A binder for this site on a PIN domain-containing protein from Cyanophyceae has to satisfy several kinds of chemistry at once. Strand backbone, nonpolar side chains and charged groups lie close together, and any polar group that the binder shields from water needs a new partner.

Target sequence: MLKPLWLRFEAGTLEIVSSELTLMETLVAPLKNADDLLEDAYENLLAQIRLIPIALPTLREAARLRAETNLKTPDALHAATALLASFQMFVTNDYDYKRIPGLPAVILREVMES

Starting minibinder, 69 residues: MTEEERKELIEKYLPILEKLRKKLIEELDVDNVYVFLKEEFDGEEYTFTAMLTKKGNIWYHLYNSSKLN

Here is the predicted structure of the unmutated complex.
Amino acid sequence: MLKPLWLRFEAGTLEIVSSELTLMETLVAPLKNADDLLEDAYENLLAQIRLIPIALPTLREAARLRAETNLKTPDALHAATALLASFQMFVTNDYDYKRIPGLPAVILREVMES
Amino acid sequence: MTEEERKELIEKYLPILEKLRKKLIEELDVDNVYVFLKEEFDGEEYTFTAMLTKKGNIWYHLYNSSKLN
């Protein structure tokens, strides 16, 4: 069974977007285990994703998010990437995100119960 | 986290993500949603992220969010 269940793909209708941080986070395990076959499989999956660079605007936004929340760096980078890519809604189970100015955060439980 | 724990967490959230995608189509006035769900295993924080669109498959990623601080 393939470890990266985080990717489902249907031909021709999907653009998958993430931060470049996802590449690093995905490759840690195969590199740690010297698993060349898994590393190659993950590289092929990552090539199907549009990876948004971690650039100065991303870092400035992540800094703002961390100053206003208790977000740790990976979470702040992912949230900043999504904000700069104009995602319209951010669903979370952590109520701290509702206090971030400019983040259109909603709580998962509340969305599912509406 | 073990591979089995990882699978169990993913299988917990996949049905929820499908219901959320249906809400995008039927009820919500948005085309896309970014999902951030935090979980704790053995004192370390893990984050499940997913991207949902009206047209697309569910993309998701689970990672240890405590490592980079």
């Amino acid at each position: 069974m393939l470890k990266p269940l985080w990717l489902r793909f249907e031909a021709g209708t999907l653009e998958i977007v993430s931060s470049e941080l996802t590449l690093m986070e995905t490759l840690v395990a195969p590199l740690k285990n010297a698993d060349d076959l898994l590393e190659d499989a993950y590289e092929n999956l990552l090539a199907q994703i549009r990876l948004i660079p971690i650039a100065l605007p991303t870092l400035r936004e992540a800094a703002r998010l961390r100053a206003e929340t208790n977000l740790k760096t990976p979470d702040a980078l992912h949230a900043a990437t999504a904000l700069l890519a104009s995602f319209q809604m951010f669903v979370t189970n952590d109520y701290d995100y509702k206090r971030i100015p400019g983040l259109p955060a909603v709580i998962l439980r509340e969305v599912m119960e509406s | 986290m073990t591979e089995e724990e990882r699978k169990e967490l993913i299988e917990k959230y996949l049905p929820i993500l499908e219901k959320l995608r249906k809400k995008l189509i039927e009820e919500l006035d948005v085309d896309n949603v970014y999902v951030f769900l935090k979980e704790e295993f053995d004192g370390e924080e893990y984050t499940f992220t997913a991207m949902l669109t009206k047209k697309g498959n569910i993309w998701y990623h689970l990672y240890n969010s405590s490592k980079l601080n």

All structures, and all gains, losses and ties in binding, are computational estimates rather than measurements. Each candidate is made from the running best, initially the starting design, and mutations always refer to binder residues.

## Candidate 1: positions 16 and 38

Mutating Ile16 to Val and Lys38 to Ala probably impairs binding severely. Beforehand, Ile16 in helix 1 rests against target Leu108, while Lys38 in strand 1 forms salt bridges with target Asp75 and Asp94 and a hydrogen bond with Tyr97. The candidate cannot be placed reliably, so its contacts are unknown. Alanine cannot pair with those acids, but the shorter valine may also contribute.

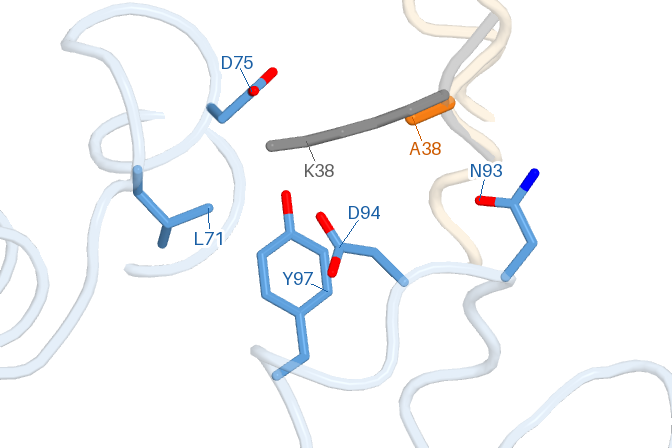
Lys38 to Ala, overlaid on the earlier pose, with the old side chain gray, the new one orange and target residues, including Asp75, Asp94 and Tyr97, blue. Only one of the repeated predictions is pictured each time, with dashes for its possible hydrogen bonds; the description keeps to bonds found in a majority of the models.

## Candidate 2: positions 20 and 68

Grafting Leu20 to Gln and Leu68 to Ile onto the running best loosens its predicted grip. Leu20 in helix 1 lies against target Val91 and Met112, and loop residue Leu68 against target Pro74. The mutant's placement is again uncertain. A polar amide plausibly suits the nonpolar patch poorly, though neither mutation is tested alone.

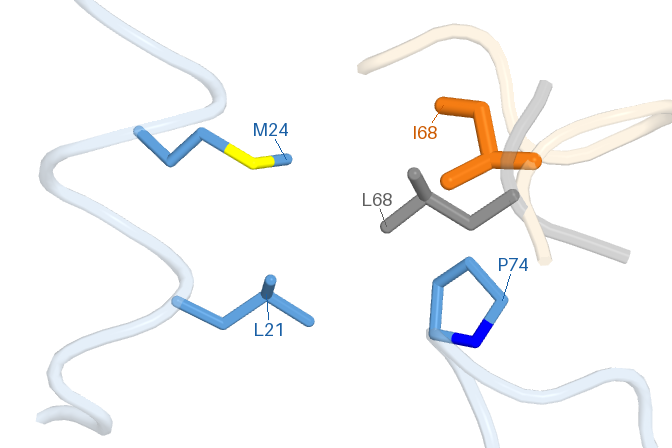
Leu68 to Ile, overlaid on the earlier pose, with target Leu21, Met24 and Pro74.

## Candidate 3: positions 51 and 59

Predicted binding after Met51 to Thr and Trp59 to Phe is far better than that of the running best. In strand 2, threonine keeps methionine's contact with target Phe87 and adds a hydrogen bond to the Val17 backbone. In strand 3, phenylalanine retains target Ser18 and Thr22, trading tryptophan's other contacts for Leu5. The new hydrogen bond, an easier fit for the smaller ring, or both may be responsible. Both mutations are carried forward.

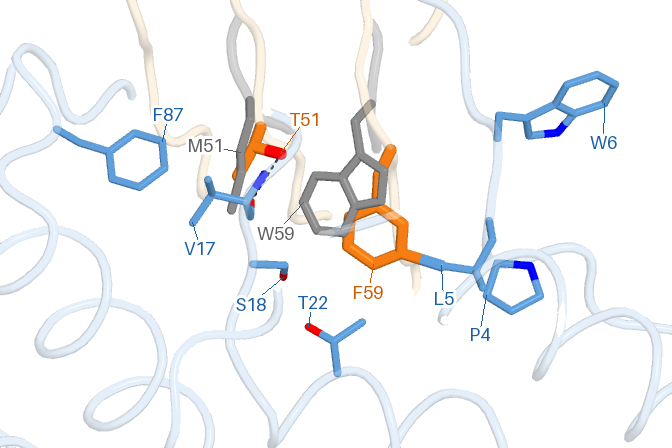
Trp59 to Phe and Met51 to Thr, with target Leu5, Val17, Ser18, Thr22 and Phe87.

## Candidate 4: position 53

For Thr53 to Asp, the computed binding verdict is favorable. Either side chain at this strand 2 position only grazes target Glu15, so direct contacts do not explain the gain. Elsewhere, binder Lys19 gains a hydrogen bond to the target Met112 backbone and binder Leu20 reaches target Leu108, while binder Glu18 loses its salt bridge to target Arg8. Asp53 is kept.

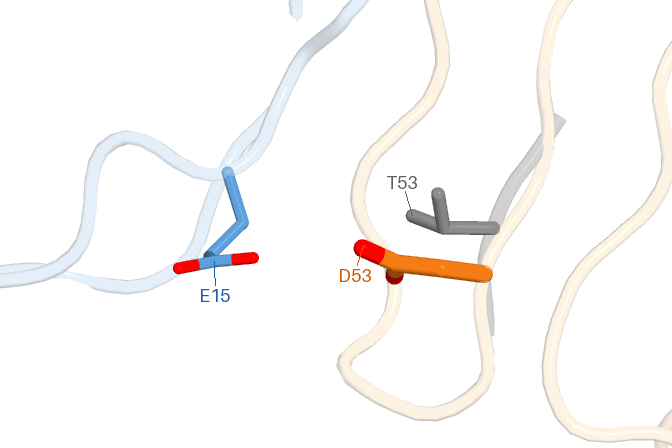
Thr53 to Asp, with target Glu15.

## Candidate 5: positions 58 and 59

Ile58 to Asp with Phe59 to Tyr is expected to weaken binding. In strand 3, Ile58 touches target Trp6 and Arg8 and pairs with the Arg8 backbone; aspartate replaces all this with a salt bridge to Arg8. Tyrosine loses the contacts with target Leu5 and Leu7 that Phe59 makes in the running best. Its hydroxyl may be awkward in these largely nonpolar surroundings, but the two effects cannot be separated.

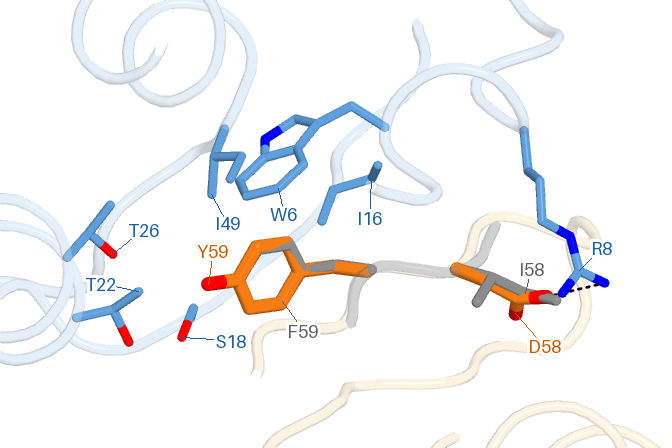
Phe59 to Tyr and Ile58 to Asp, with target Trp6, Arg8, Ile16 and Ile49.

## Candidate 6: positions 10 and 38

Mutating Ile10 to Ala and Lys38 to Ser probably impairs binding. Ile10 in helix 1 only brushes target Lys3, and alanine makes no lasting contact. Ser38 preserves the backbone hydrogen bond to target Asn93 but loses the salt bridge to Asp75. That loss seems the likelier cause, even though binder Glu45 gains a salt bridge to target Lys72.

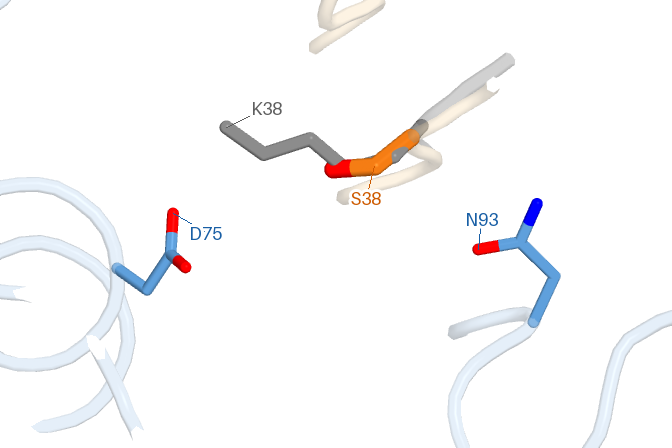
Lys38 to Ser, with target Asp75 and Asn93.

## Candidate 7: position 57

Introducing Asn57 to Lys loosens the running best's modelled grip. This strand 3 asparagine touches target Phe9 and Ile16 and hydrogen-bonds to the Glu10 backbone. Lysine keeps Ile16 but otherwise meets target Thr13 and Glu15, bonding to the latter's backbone. Binder Ile58 also loses target Trp6, so the longer side chain may unsettle its neighbors.

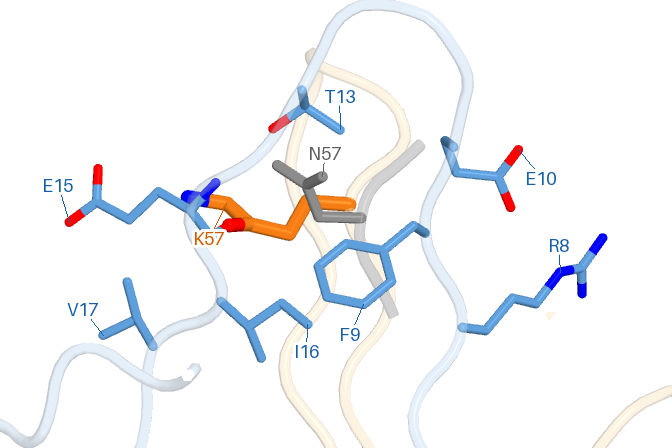
Asn57 to Lys, with target Phe9, Glu10, Thr13, Glu15 and Ile16.

## Candidate 8: positions 19 and 59

Computed binding after Lys19 to Trp and Phe59 to Tyr is worse than that of the running best. In helix 1, tryptophan adds contact with target Val111 but gives up lysine's hydrogen bond to the Met112 backbone, and binder Lys23 loses target Val111 and Ser114. Tyr59 this time loses target Ser18 and Thr22. Bulk on the helix or the added hydroxyl could be the cause.

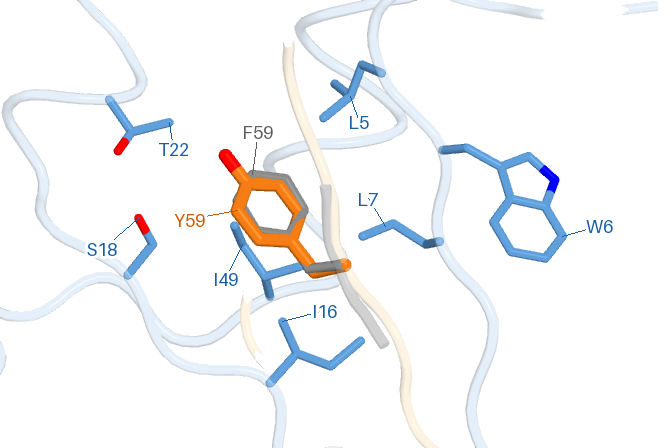
Phe59 to Tyr, with target Leu5, Leu7, Ile16, Ser18, Thr22 and Ile49.

## Candidate 9: positions 38 and 58

For Lys38 to Leu with Ile58 to Gln, the predicted verdict is strongly unfavorable. Leucine touches target Asp94 but forfeits the salt bridge to Asp75. Gln58 keeps its backbone pairing with target Arg8 and loses Trp6. A hydrocarbon beside acidic groups is plausibly costly. Alanine, serine and leucine together suggest that the charge at position 38 matters, although each arrives with a second mutation.

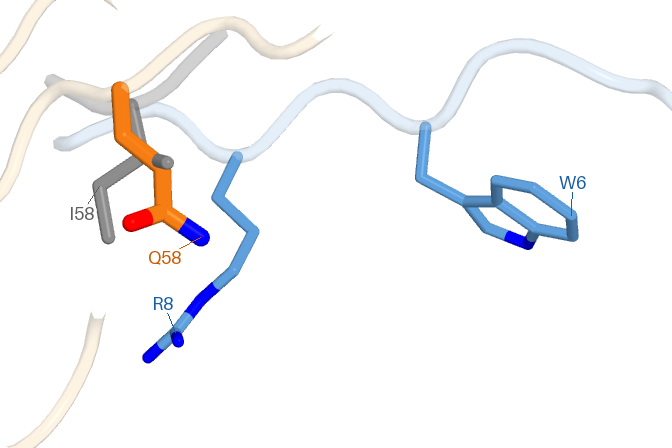
Ile58 to Gln, with target Trp6 and Arg8.

## Candidate 10: position 16

Ile16 to Phe is expected to weaken binding. Both side chains sit against target Leu108 and Met112, so the ring finds no new partner. Binder Lys23 loses its hydrogen bond to the target Ser114 backbone, hinting that extra bulk disturbs the seating of helix 1.

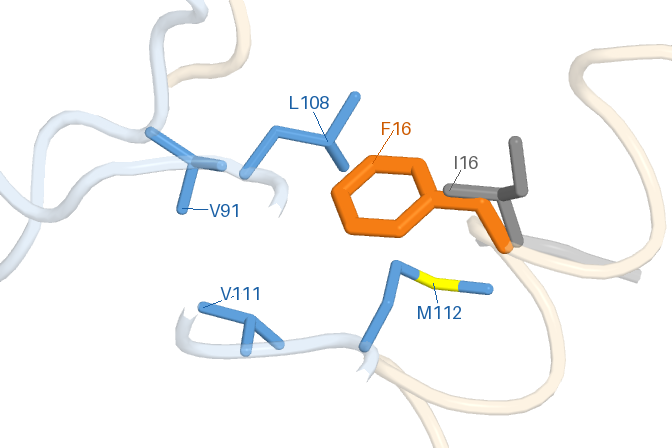
Ile16 to Phe, with target Val91, Leu108, Val111 and Met112.

## Candidate 11: positions 59 and 69

Mutating Phe59 to His and Asn69 to Asp probably impairs binding greatly. Histidine keeps target Ile16 and Ser18 but loses Leu5, Leu7, Thr22 and Ile49. At the binder's C-terminus, aspartate adds a salt bridge to the existing contact with target Lys72. The likely reading is that a polar ring sacrifices more nonpolar contact than this charge pair repays.

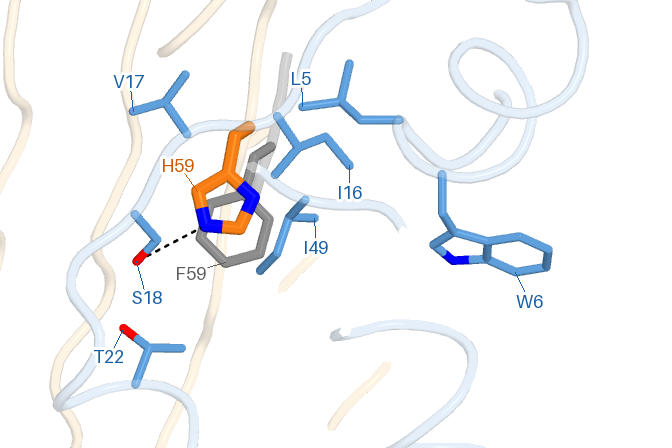
Phe59 to His, with target Leu5, Ile16, Ser18, Thr22 and Ile49.

## Candidate 12: position 59

Grafting Phe59 to Leu onto the running best leaves its predicted grip about unchanged. Leucine loses target Ser18 and Thr22 but holds Leu5, Leu7, Ile16 and Ile49. This suggests that nonpolar character matters more here than aromaticity. Phe59 stays.

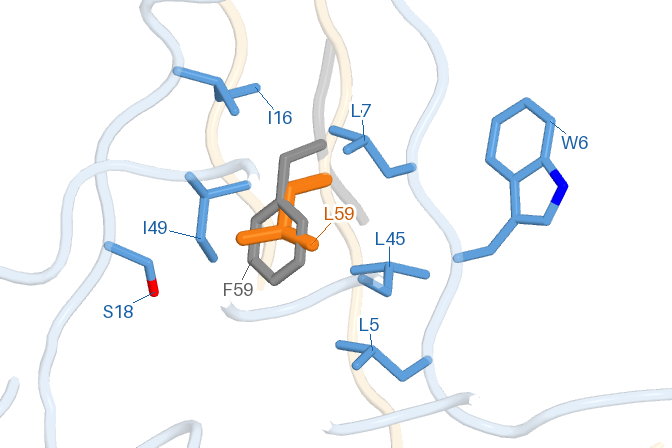
Phe59 to Leu, with target Leu5, Leu7, Ile16 and Ile49.

## Candidate 13: positions 36 and 58

Modelled binding after Phe36 to Tyr and Ile58 to Leu is better than that of the running best. In strand 1, tyrosine preserves the ring's contacts with target Asp75, His78 and Phe90, adds Tyr97, and hydrogen-bonds to Asp75. Leu58 gives up target Trp6 and Arg8, including the backbone pairing, and only skims Leu5 and Ile16.

Pairing a hydroxyl with a carboxylate is an appealing explanation, but no candidate isolates it. The result also suggests that lost Ile58 contacts need not explain candidates 5 and 9. Both mutations are carried forward.

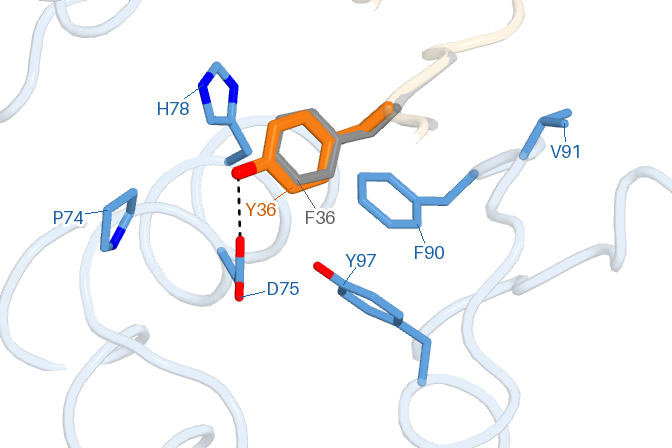
Phe36 to Tyr, with target Asp75, His78, Phe90 and Tyr97.

## Candidate 14: positions 31 and 35

For Asp31 to Leu with Val35 to Met, the computed verdict is unfavorable. Loop residue Asp31 hydrogen-bonds to target Gln88 through both backbone and side chain, whereas leucine hardly reaches it. Binder Asn32 also loses a hydrogen bond to that residue. In strand 1, Met35 touches target Val91 as valine does, making the disrupted polar network the more likely cause.

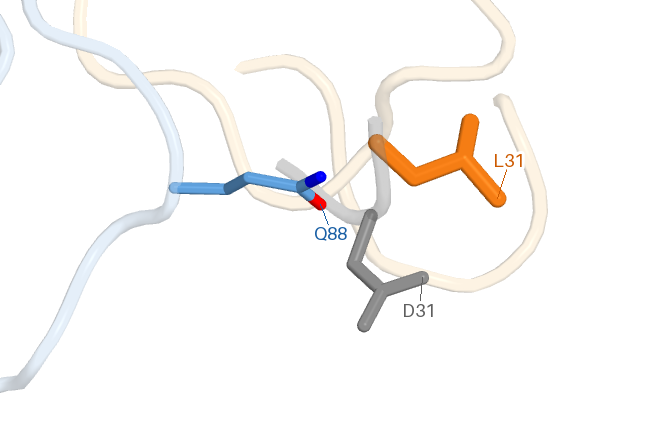
Asp31 to Leu, with target Gln88.

## Candidate 15: position 37

Leu37 to Ala is expected to weaken binding sharply. From strand 1, leucine nestles against target Thr92, Asn93 and Leu108, while alanine retains only a faint contact with Asn93. Binder Leu20 also loses target Leu108, and binder Val35 loses target Val91. Leucine appears both to fill space and to support the surrounding packing.

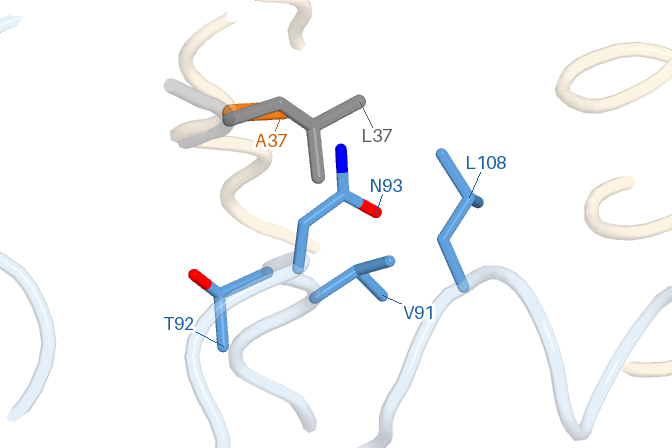
Leu37 to Ala, with target Val91, Thr92, Asn93 and Leu108.

## Candidate 16: positions 14 and 63

Mutating Leu14 to Ile and Tyr63 to Phe probably makes little difference to binding. Position 14 in helix 1 has no persistent target contact either way. In strand 3, Phe63 still lies against target Glu25 but lacks tyrosine's hydrogen bond to it, which suggests that this bond is dispensable. Neither mutation is kept.

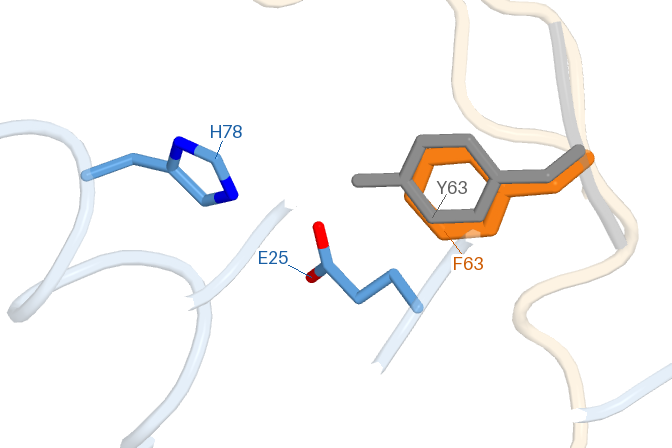
Tyr63 to Phe, with target Glu25 and His78.

## The best design and what the target wants

Candidate 13 is the overall best, with a confidently modelled interface and far better predicted binding than the start. It carries Phe36 to Tyr, Met51 to Thr, Thr53 to Asp, Ile58 to Leu and Trp59 to Phe.

Final sequence: MTEEERKELIEKYLPILEKLRKKLIEELDVDNVYVYLKEEFDGEEYTFTATLDKKGNLFYHLYNSSKLN

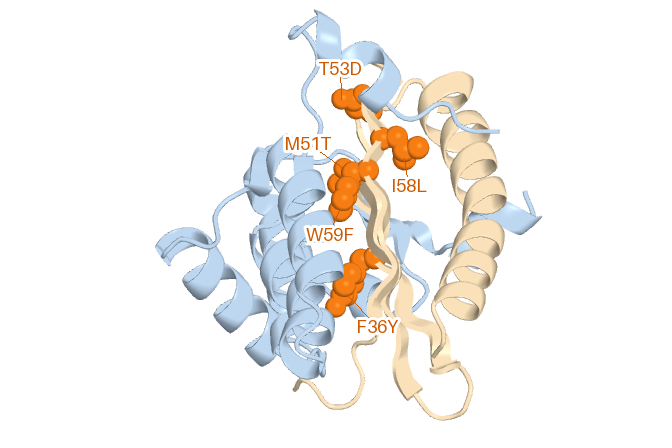
The whole final complex, with the target pale blue, the binder pale orange and side chains that differ from the start as orange spheres.

The predictions favor an interface built around binder strand 1, where Tyr34 and Tyr36 pair their backbones with the target strand at Met89 and Val91. A substantial nonpolar side chain at position 37 has the clearest support from a single mutation. Facing target Asp75, the models favor a positive Lys38 and a hydrogen-bonding Tyr36. They also favor Asp31 by target Gln88 and Thr51 by the target Val17 backbone, though these four preferences all come from paired mutations. Asp53 helps in the predictions without an evident direct reason.

On either side, the models prefer moderately sized nonpolar residues: binder Ile16 and Leu20 against the patch around target Leu108, and phenylalanine or leucine at position 59 against target Ile16 and Ile49. They argue against truncating Leu37, enlarging position 16 to phenylalanine or placing lysine at 57. Less directly, they disfavor removing the charge at 38 and putting polar groups at 20, 58 or 59, even when the same candidate gains a salt bridge.